Design review of a minibinder against a Thermoplasmata DUF504 protein

A tyrosine on a β-strand, offering both an aromatic face and a hydrogen-bonding hydroxyl, marked the binding site on the target, a DUF504 domain-containing protein from Thermoplasmata. The site also held a phenylalanine, several lysines, a proline, and a helical stretch bearing a histidine and an arginine. All structures and binding outcomes described here were computed, not measured.

Target sequence: MIIRDILNRLRWKGDANFDEVRIWYIDRGAPNDVGVIAGKDVEKIGKSFIYTKGKAIPFHRVIRITYGDEVLFDRFRKDSPESSS

Starting 90-residue minibinder: SERRMRQVVREEFERYEEQFRRPIQKARRQLRQASSGAGREAILDEAAEKIEETFNQALQPIMERLAGEGADEYDVIDVLAEYLNGLKRQ

In silico complex, binder last:
Amino acid sequence: MIIRDILNRLRWKGDANFDEVRIWYIDRGAPNDVGVIAGKDVEKIGKSFIYTKGKAIPFHRVIRITYGDEVLFDRFRKDSPESSS
Amino acid sequence: SERRMRQVVREEFERYEEQFRRPIQKARRQLRQASSGAGREAILDEAAEKIEETFNQALQPIMERLAGEGADEYDVIDVLAEYLNGLKRQ
């Protein structure tokens, strides 16, 4: 899955600072039904989930990933690999 | 139907509930004593592996029971994850 691959590459790259990662996801009940995870709060990137202290978030709920100011994934951008499915 | 799908998910989650709970509680105990980033990472890796193994085990009978009923696998995953997240809040 491309989302897992993006996050794992950032976690494994020696020159990347994972604390600069932000992840937006569908979160029923949150303001505008969107939750945001800071990279520092990600405990583990699993096979099917992103794990935080309080939640396991399925990858298919992710809508946007940024690294600093750079957008790495956006489900609704025309050039996003996940937007075509 | 969503009502049927949620009922099946609930029933199968109940059968696997302790298998989900054990690695969560074990990781919490181990993290209270961990003093290094590498130690914490290893604890979280083991817990995630067990949780995902159990999730896949539970998902299989759910999808089999809902076969031919038009259930979307992503909807099933969402509902099962809701139950898992309820355990993590305890």
């Amino acid at each position: 899955m491309i989302i897992r691959d993006i996050l794992n590459r950032l976690r494994w790259k020696g020159d990347a600072n994972f604390d600069e990662v932000r992840i937006w996801y569908i979160d029923r009940g949150a303001p505008n039904d969107v939750g945001v995870i800071a990279g520092k709060d990600v405990e583990k990137i699993g096979k099917s989930f992103i794990y935080t202290k309080g939640k396991a978030i399925p990858f298919h709920r992710v809508i946007r990933i940024t690294y600093g100011d750079e957008v790495l994934f956006d489900r609704f951008r025309k050039d996003s690999p996940e937007s075509s499915s | 139907s969503e009502r049927r799908m949620r009922q099946v998910v609930r029933e199968e989650f109940e059968r696997y509930e302790e298998q989900f709970r054990r690695p969560i509680q074990k990781a919490r105990r181990q993290l209270r004593q961990a003093s290094s980033g590498a130690g914490r990472e290893a604890i979280l890796d083991e817990a995630a592996e067990k949780i995902e193994e159990t999730f896949n085990q539970a998902l299989q009978p759910i999808m089999e029971r809902l076969a031919g009923e038009g259930a979307d696998e992503y909807d099933v995953i969402d509902v099962l994850a809701e139950y898992l997240n309820g355990l993590k809040r305890q």

In the starting model, binder helix 2 placed Ala48, Ile51 and Glu52 against target Tyr51, while helix 3 lay along target Lys55, Ala56, Pro58, His60 and Arg61. Each variant was built from and compared with the current lead, initially this design.

The L44E and E52R variant underperformed in silico. Binder Leu44 had rested on target Glu43, while Glu52 had hydrogen-bonded to target Tyr51 and the backbone of Lys47 and Ser48. No reliable pose emerged. Glutamate beside Glu43 could be repelled, and arginine cannot accept hydrogen bonds as a carboxylate does, so either substitution may have contributed.

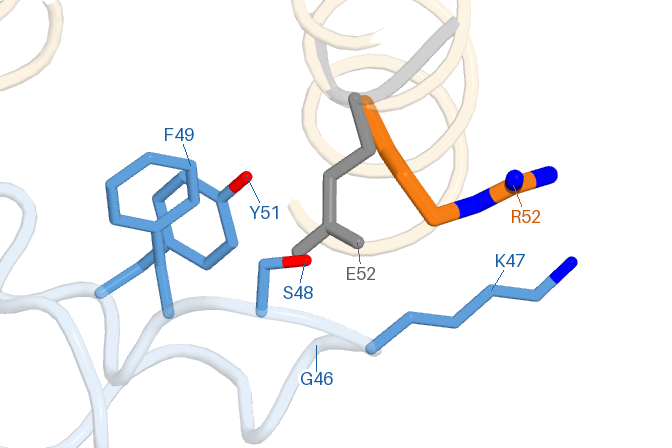
E52R overlaid on the starting pose near target Gly46 to Phe49 and Tyr51, with the old side chain in gray, the new one in orange and target residues in blue. Each close-up shows one of several predicted models, with close polar atoms joined by dashes; the discussion ignores those that don't recur across predictions.

L84G, in helix 3, was predicted to weaken binding. Binder Leu84 had only grazed target Ala56, so its contacts explained little, and the variant could not be placed with confidence. Glycine may have destabilized the helix.

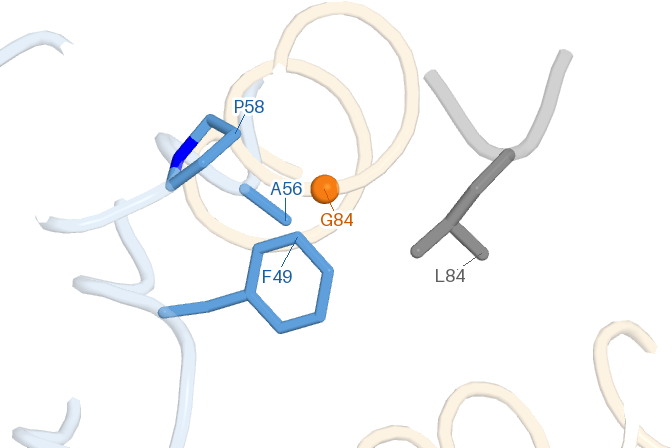
L84G superimposed on the starting pose, with target Phe49, Ala56 and Pro58.

With L44F and A81P, the modelled interface deteriorated. Binder Leu44 had contacted target Glu43 and Ala81 had sat against target Pro58, but the new binding geometry was uncertain. Proline interrupts helical hydrogen bonding and was a plausible cause, although the bulkier phenylalanine could not be excluded.

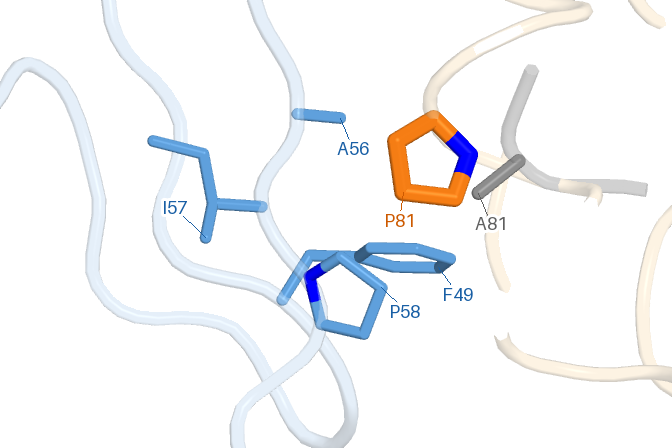
A81P laid onto the starting pose beside target Phe49, Ala56, Ile57 and Pro58.

N85V was expected to reduce affinity. Binder Asn85 had leaned on target Lys55 and hydrogen-bonded to the backbone of Ala56. Valine's side chain cannot make that bond, which may be why the variant found no dependable pose.

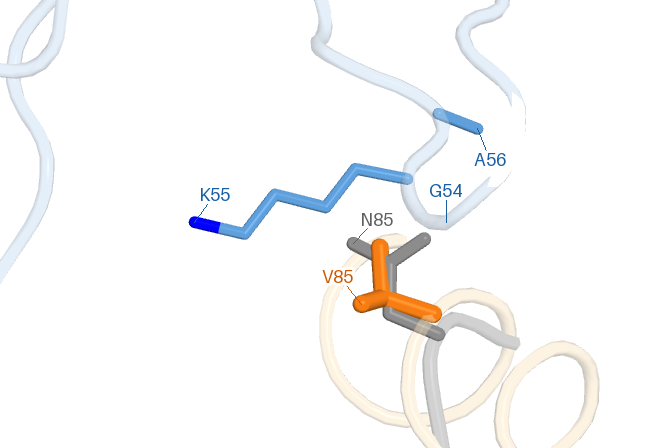
N85V on the starting pose, next to target Gly54, Lys55 and Ala56.

Pairing L44V with Y74F was predicted to weaken binding. Binder Leu44 and Tyr74 had packed against target Glu43 and His60, respectively, and no trustworthy complex was obtained after the change. Both substitutions were conservative, and the effect of a shorter, β-branched side chain could not be separated from that of a missing hydroxyl.

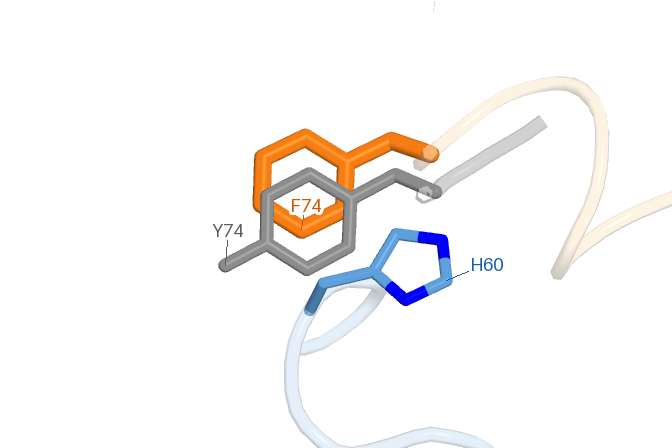
Y74F beside target His60.

The variant carrying L44S and D78S underperformed in silico. Binder Asp78 had formed a hydrogen bond with target His60 and a salt bridge with Arg61. Serine lacks the charge for that bridge, and at position 44 it offers less surface to target Glu43. Either loss could have mattered, but the pose was too uncertain to tell.

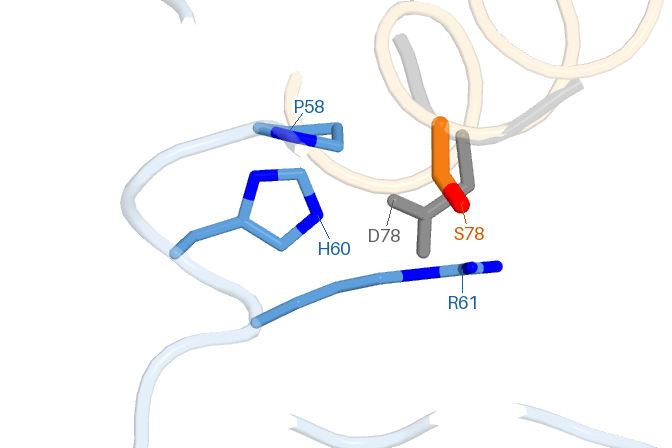
D78S overlaid on the starting pose, with target Pro58, His60 and Arg61.

Y74T together with N85Q was expected to reduce affinity. Threonine removed the binder ring that had met target His60, and glutamine lengthened the side chain that had reached the backbone of target Ala56. Lost packing and a displaced amide were both possible causes, with no settled pose to distinguish them.

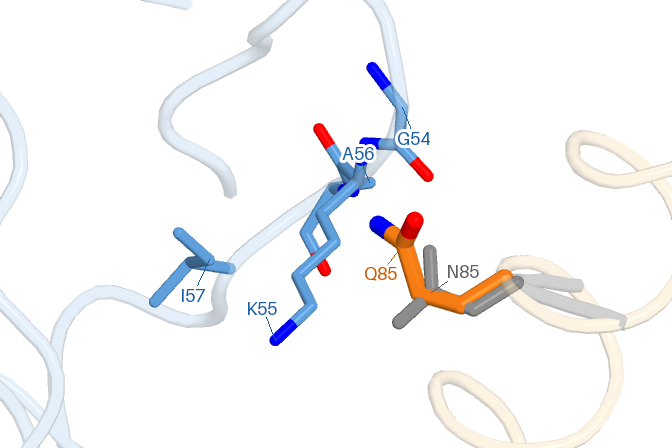
N85Q superimposed on the starting pose along target Gly54 to Ile57.

With L84I, the modelled interface deteriorated. The binder's placement again became unreliable, despite Leu84's marginal contact with target Ala56. Isoleucine and glycine both favor helices less than leucine does, suggesting that this residue supported the binder's own structure.

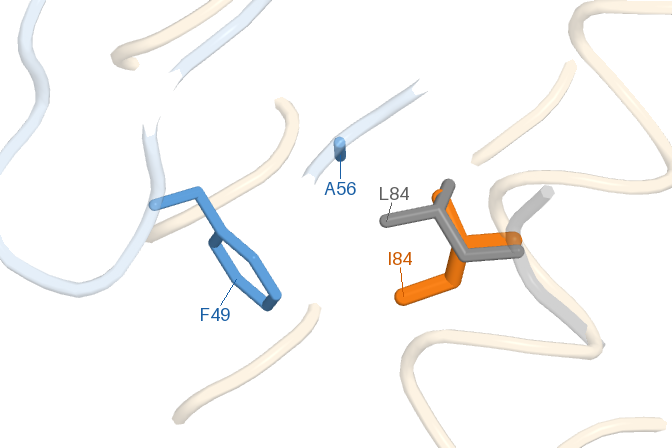
L84I laid onto the starting pose near target Phe49 and Ala56.

The combination of E52Q and K88D was predicted to weaken binding. Glutamine neutralized the binder carboxylate that had engaged target Tyr51 and the Lys47–Ser48 backbone. Aspartate might have attracted target Lys55, but it lacks the long chain with which binder Lys88 had packed there. Neither effect could be checked, as the complex was poorly defined.

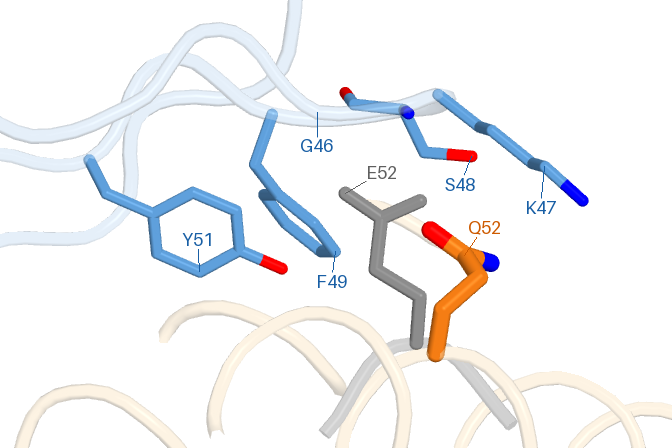
E52Q on the starting pose, with target Gly46 to Phe49 and Tyr51.

R40E with E82K underperformed in silico. Binder Arg40 had made no persistent target contact and Glu82 had only brushed target Arg61, so direct contacts did not explain the loss of a clear pose. A lysine near Arg61 may have introduced repulsion.

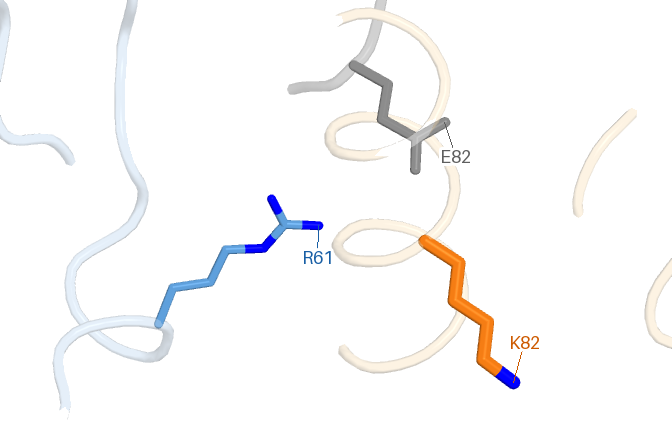
E82K overlaid on the starting pose beside target Arg61.

L44D combined with I77W was expected to reduce affinity. Binder Ile77 had fitted against target Pro58 and His60, where tryptophan may have been too large, and aspartate at 44 put a like charge near target Glu43. As with every variant so far, no convincing pose remained. The starting interface may therefore have been marginal, which limits what any one of these losses revealed.

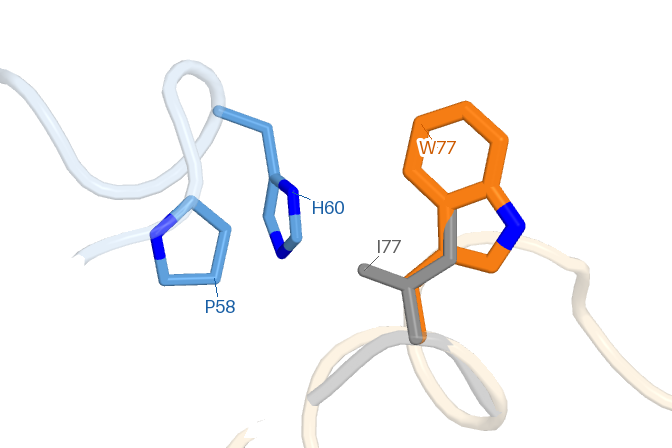
I77W superimposed on the starting pose, with target Pro58 and His60.

The A47F and A48V variant outperformed the starting design in silico by a wide margin and became the current lead. Binder Ala47 had made no lasting contact, whereas Phe47 packed against target Tyr51. Val48 kept alanine's contacts with target Lys44 and Tyr51. Nearby, binder Glu41 gained a salt bridge to Lys44, while Asp45 kept its own bridge but stopped packing against that lysine. Fuller burial of the tyrosine ring was a likely explanation, though neither substitution was tested alone.

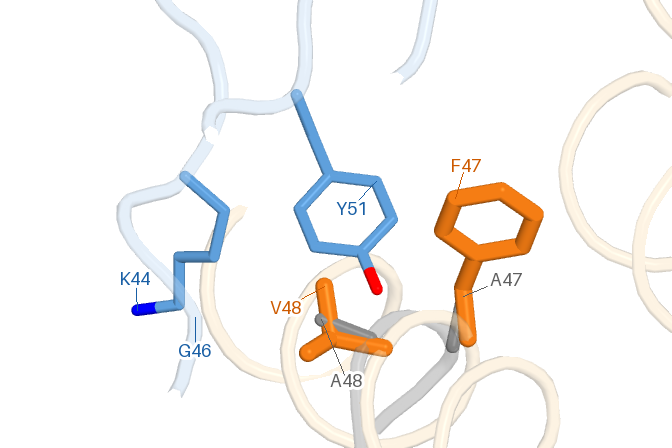
A47F and A48V with target Lys44, Gly46 and Tyr51.

D45S with F55L left predicted binding about unchanged, and the current lead was retained. Binder Ser45 replaced the salt bridge to target Lys44 with a hydrogen bond, and Leu55 met target Phe49 as phenylalanine had. Phe49 also gained contact with binder Ile77 and Ala81 and lost it with Glu52. The substitutions could have been individually neutral or could have offset each other.

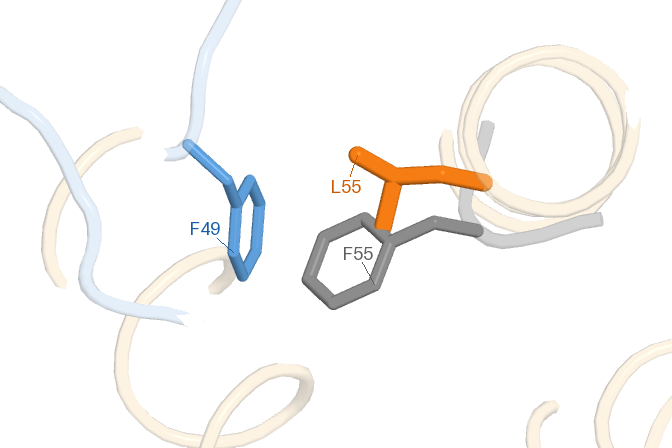
F55L beside target Phe49.

With I51E and E52F, the modelled interface deteriorated sharply. No credible pose survived. Glutamate put a charge where binder Ile51 had covered target Tyr51, and phenylalanine could not reproduce Glu52's hydrogen bonds to that tyrosine and the neighboring loop. Exchanging nonpolar and polar character in this way probably mismatched the site, although each position's share was unknown.

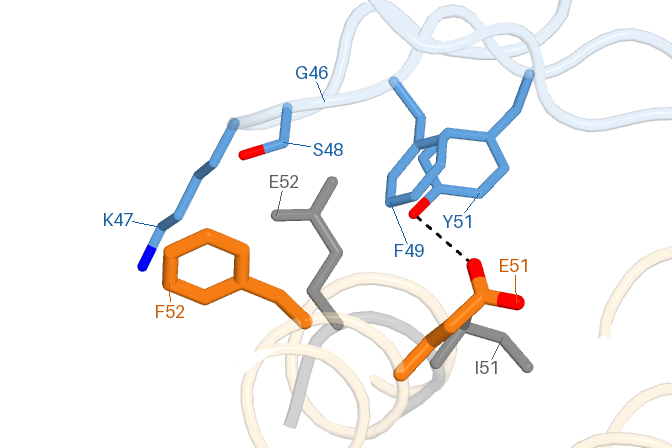
I51E and E52F with target Gly46 to Phe49 and Tyr51.

D45S alone was predicted to strengthen binding and was carried forward. Binder Ser45 again hydrogen-bonded to target Lys44. Binder Glu52 gained packing and a further hydrogen bond with target Ser48 while losing contact with Phe49, which now touched binder Ala81. With binder Glu41 already paired to Lys44, a small neutral residue may have let the helix settle more favorably. The result also implied that F55L had cancelled this benefit earlier, perhaps because an aromatic partner suited target Phe49 better.

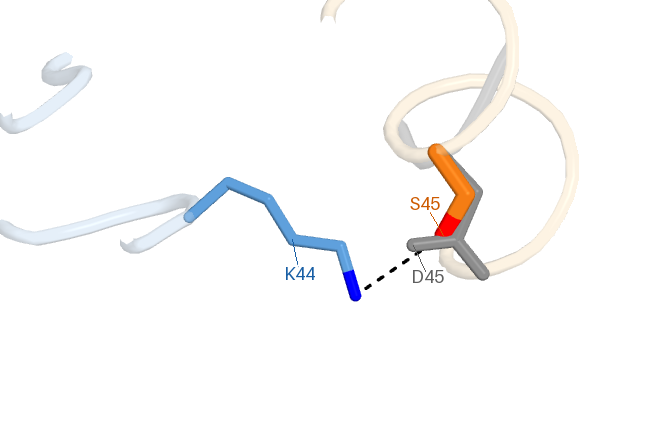
D45S next to target Lys44.

Y74Q was expected to reduce affinity greatly. Binder Gln74 kept both the packing and the backbone hydrogen bond that tyrosine had with target His60 in the current lead, so the contacts did not account for the drop. Variants containing phenylalanine or threonine here had also fallen behind, consistent with a preference for the whole phenol group, but each had carried a second substitution.

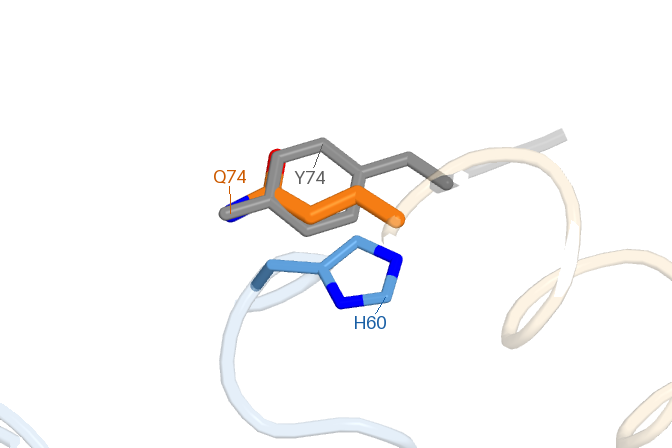
Y74Q with target His60.

E73K underperformed the current lead in silico by a large margin. Neither side chain held a stable target contact. Elsewhere, binder Glu52 lost its added hydrogen bond to target Ser48, Tyr74 its backbone hydrogen bond with target His60, and Ala81 its contact with target Phe49. The charge reversal may have acted at a distance on this lysine- and arginine-rich site, or disturbed the binder's own helix.

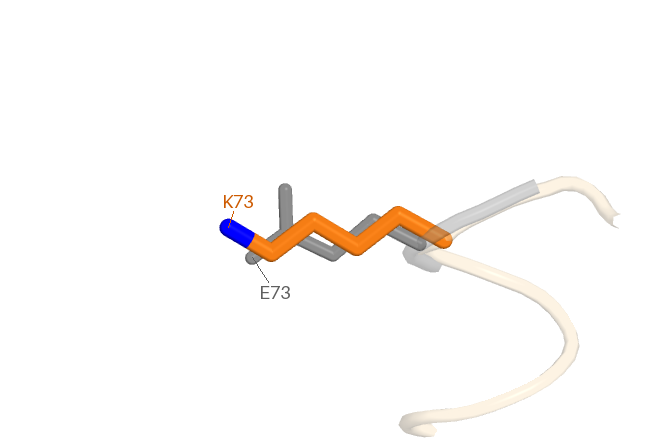
E73K on the binder, with no target residue near enough to be drawn.

With V48A and K88L, the modelled interface improved, and both substitutions were kept. Binder Lys88 had touched only target Lys55, whereas Leu88 spread across Gly54, Lys55 and Ala56. The restored Ala48 retained target Tyr51 but no longer reached Lys44. Binder Glu52 regained contact with target Phe49, and the same interactions lost with E73K disappeared here too, so they were evidently dispensable. Replacing a like charge beside Lys55 with a nonpolar surface was a plausible source of the gain, although the reversion at 48 may have contributed.

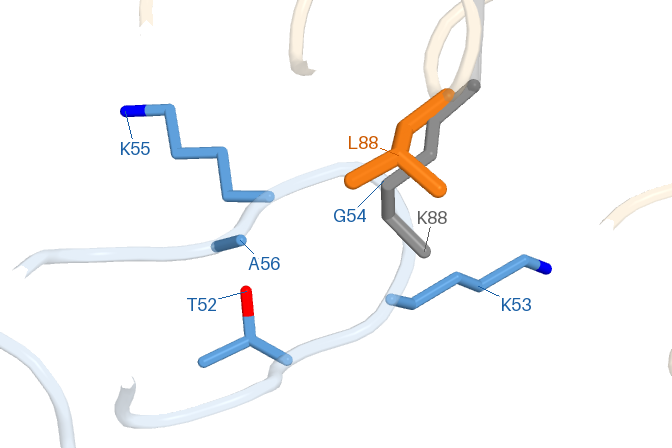
K88L alongside target Thr52 to Ala56.

This variant was the best overall. It differed from the start by D45S, A47F and K88L, had a confidently modelled interface, and was predicted to bind far more strongly.

Final sequence: SERRMRQVVREEFERYEEQFRRPIQKARRQLRQASSGAGREAILSEFAEKIEETFNQALQPIMERLAGEGADEYDVIDVLAEYLNGLLRQ

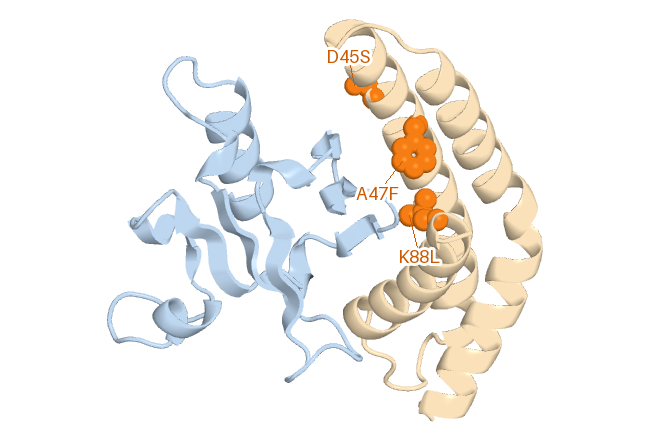
The final complex, with the target in pale blue, the binder in pale orange and side chains that differ from the start as orange spheres.

On helix 2, the predictions favored nonpolar cover for target Tyr51, supplied by binder Phe47, Ile51 and either alanine or valine at 48. They favored glutamate at 52, bonded to that tyrosine and the target's Lys47–Ser48 backbone, and apparently phenylalanine over leucine at 55, opposite target Phe49. At target Lys44, serine was preferred to aspartate at binder position 45, with Glu41 providing the salt bridge. Binder Leu44 packed against target Glu43 and Lys44, and Arg40 paired with Glu43 in the final model, but neither was varied alone.

On helix 3, the favored arrangement had Tyr74 and Ile77 against target His60, Asp78 bridging target Arg28 and Arg61, Asn85 bonded to the backbone of target Ala56, and Leu88 lying across target Gly54 to Ala56. Binder Glu73 and Leu84 were worth retaining despite little or no direct contact. Single substitutions argued against lysine at 73, glutamine at 74, glycine or isoleucine at 84, and valine at 85. Less directly, paired substitutions argued against proline at 81, tryptophan at 77, a charge at 51, and removing the carboxylate at 52 or 78.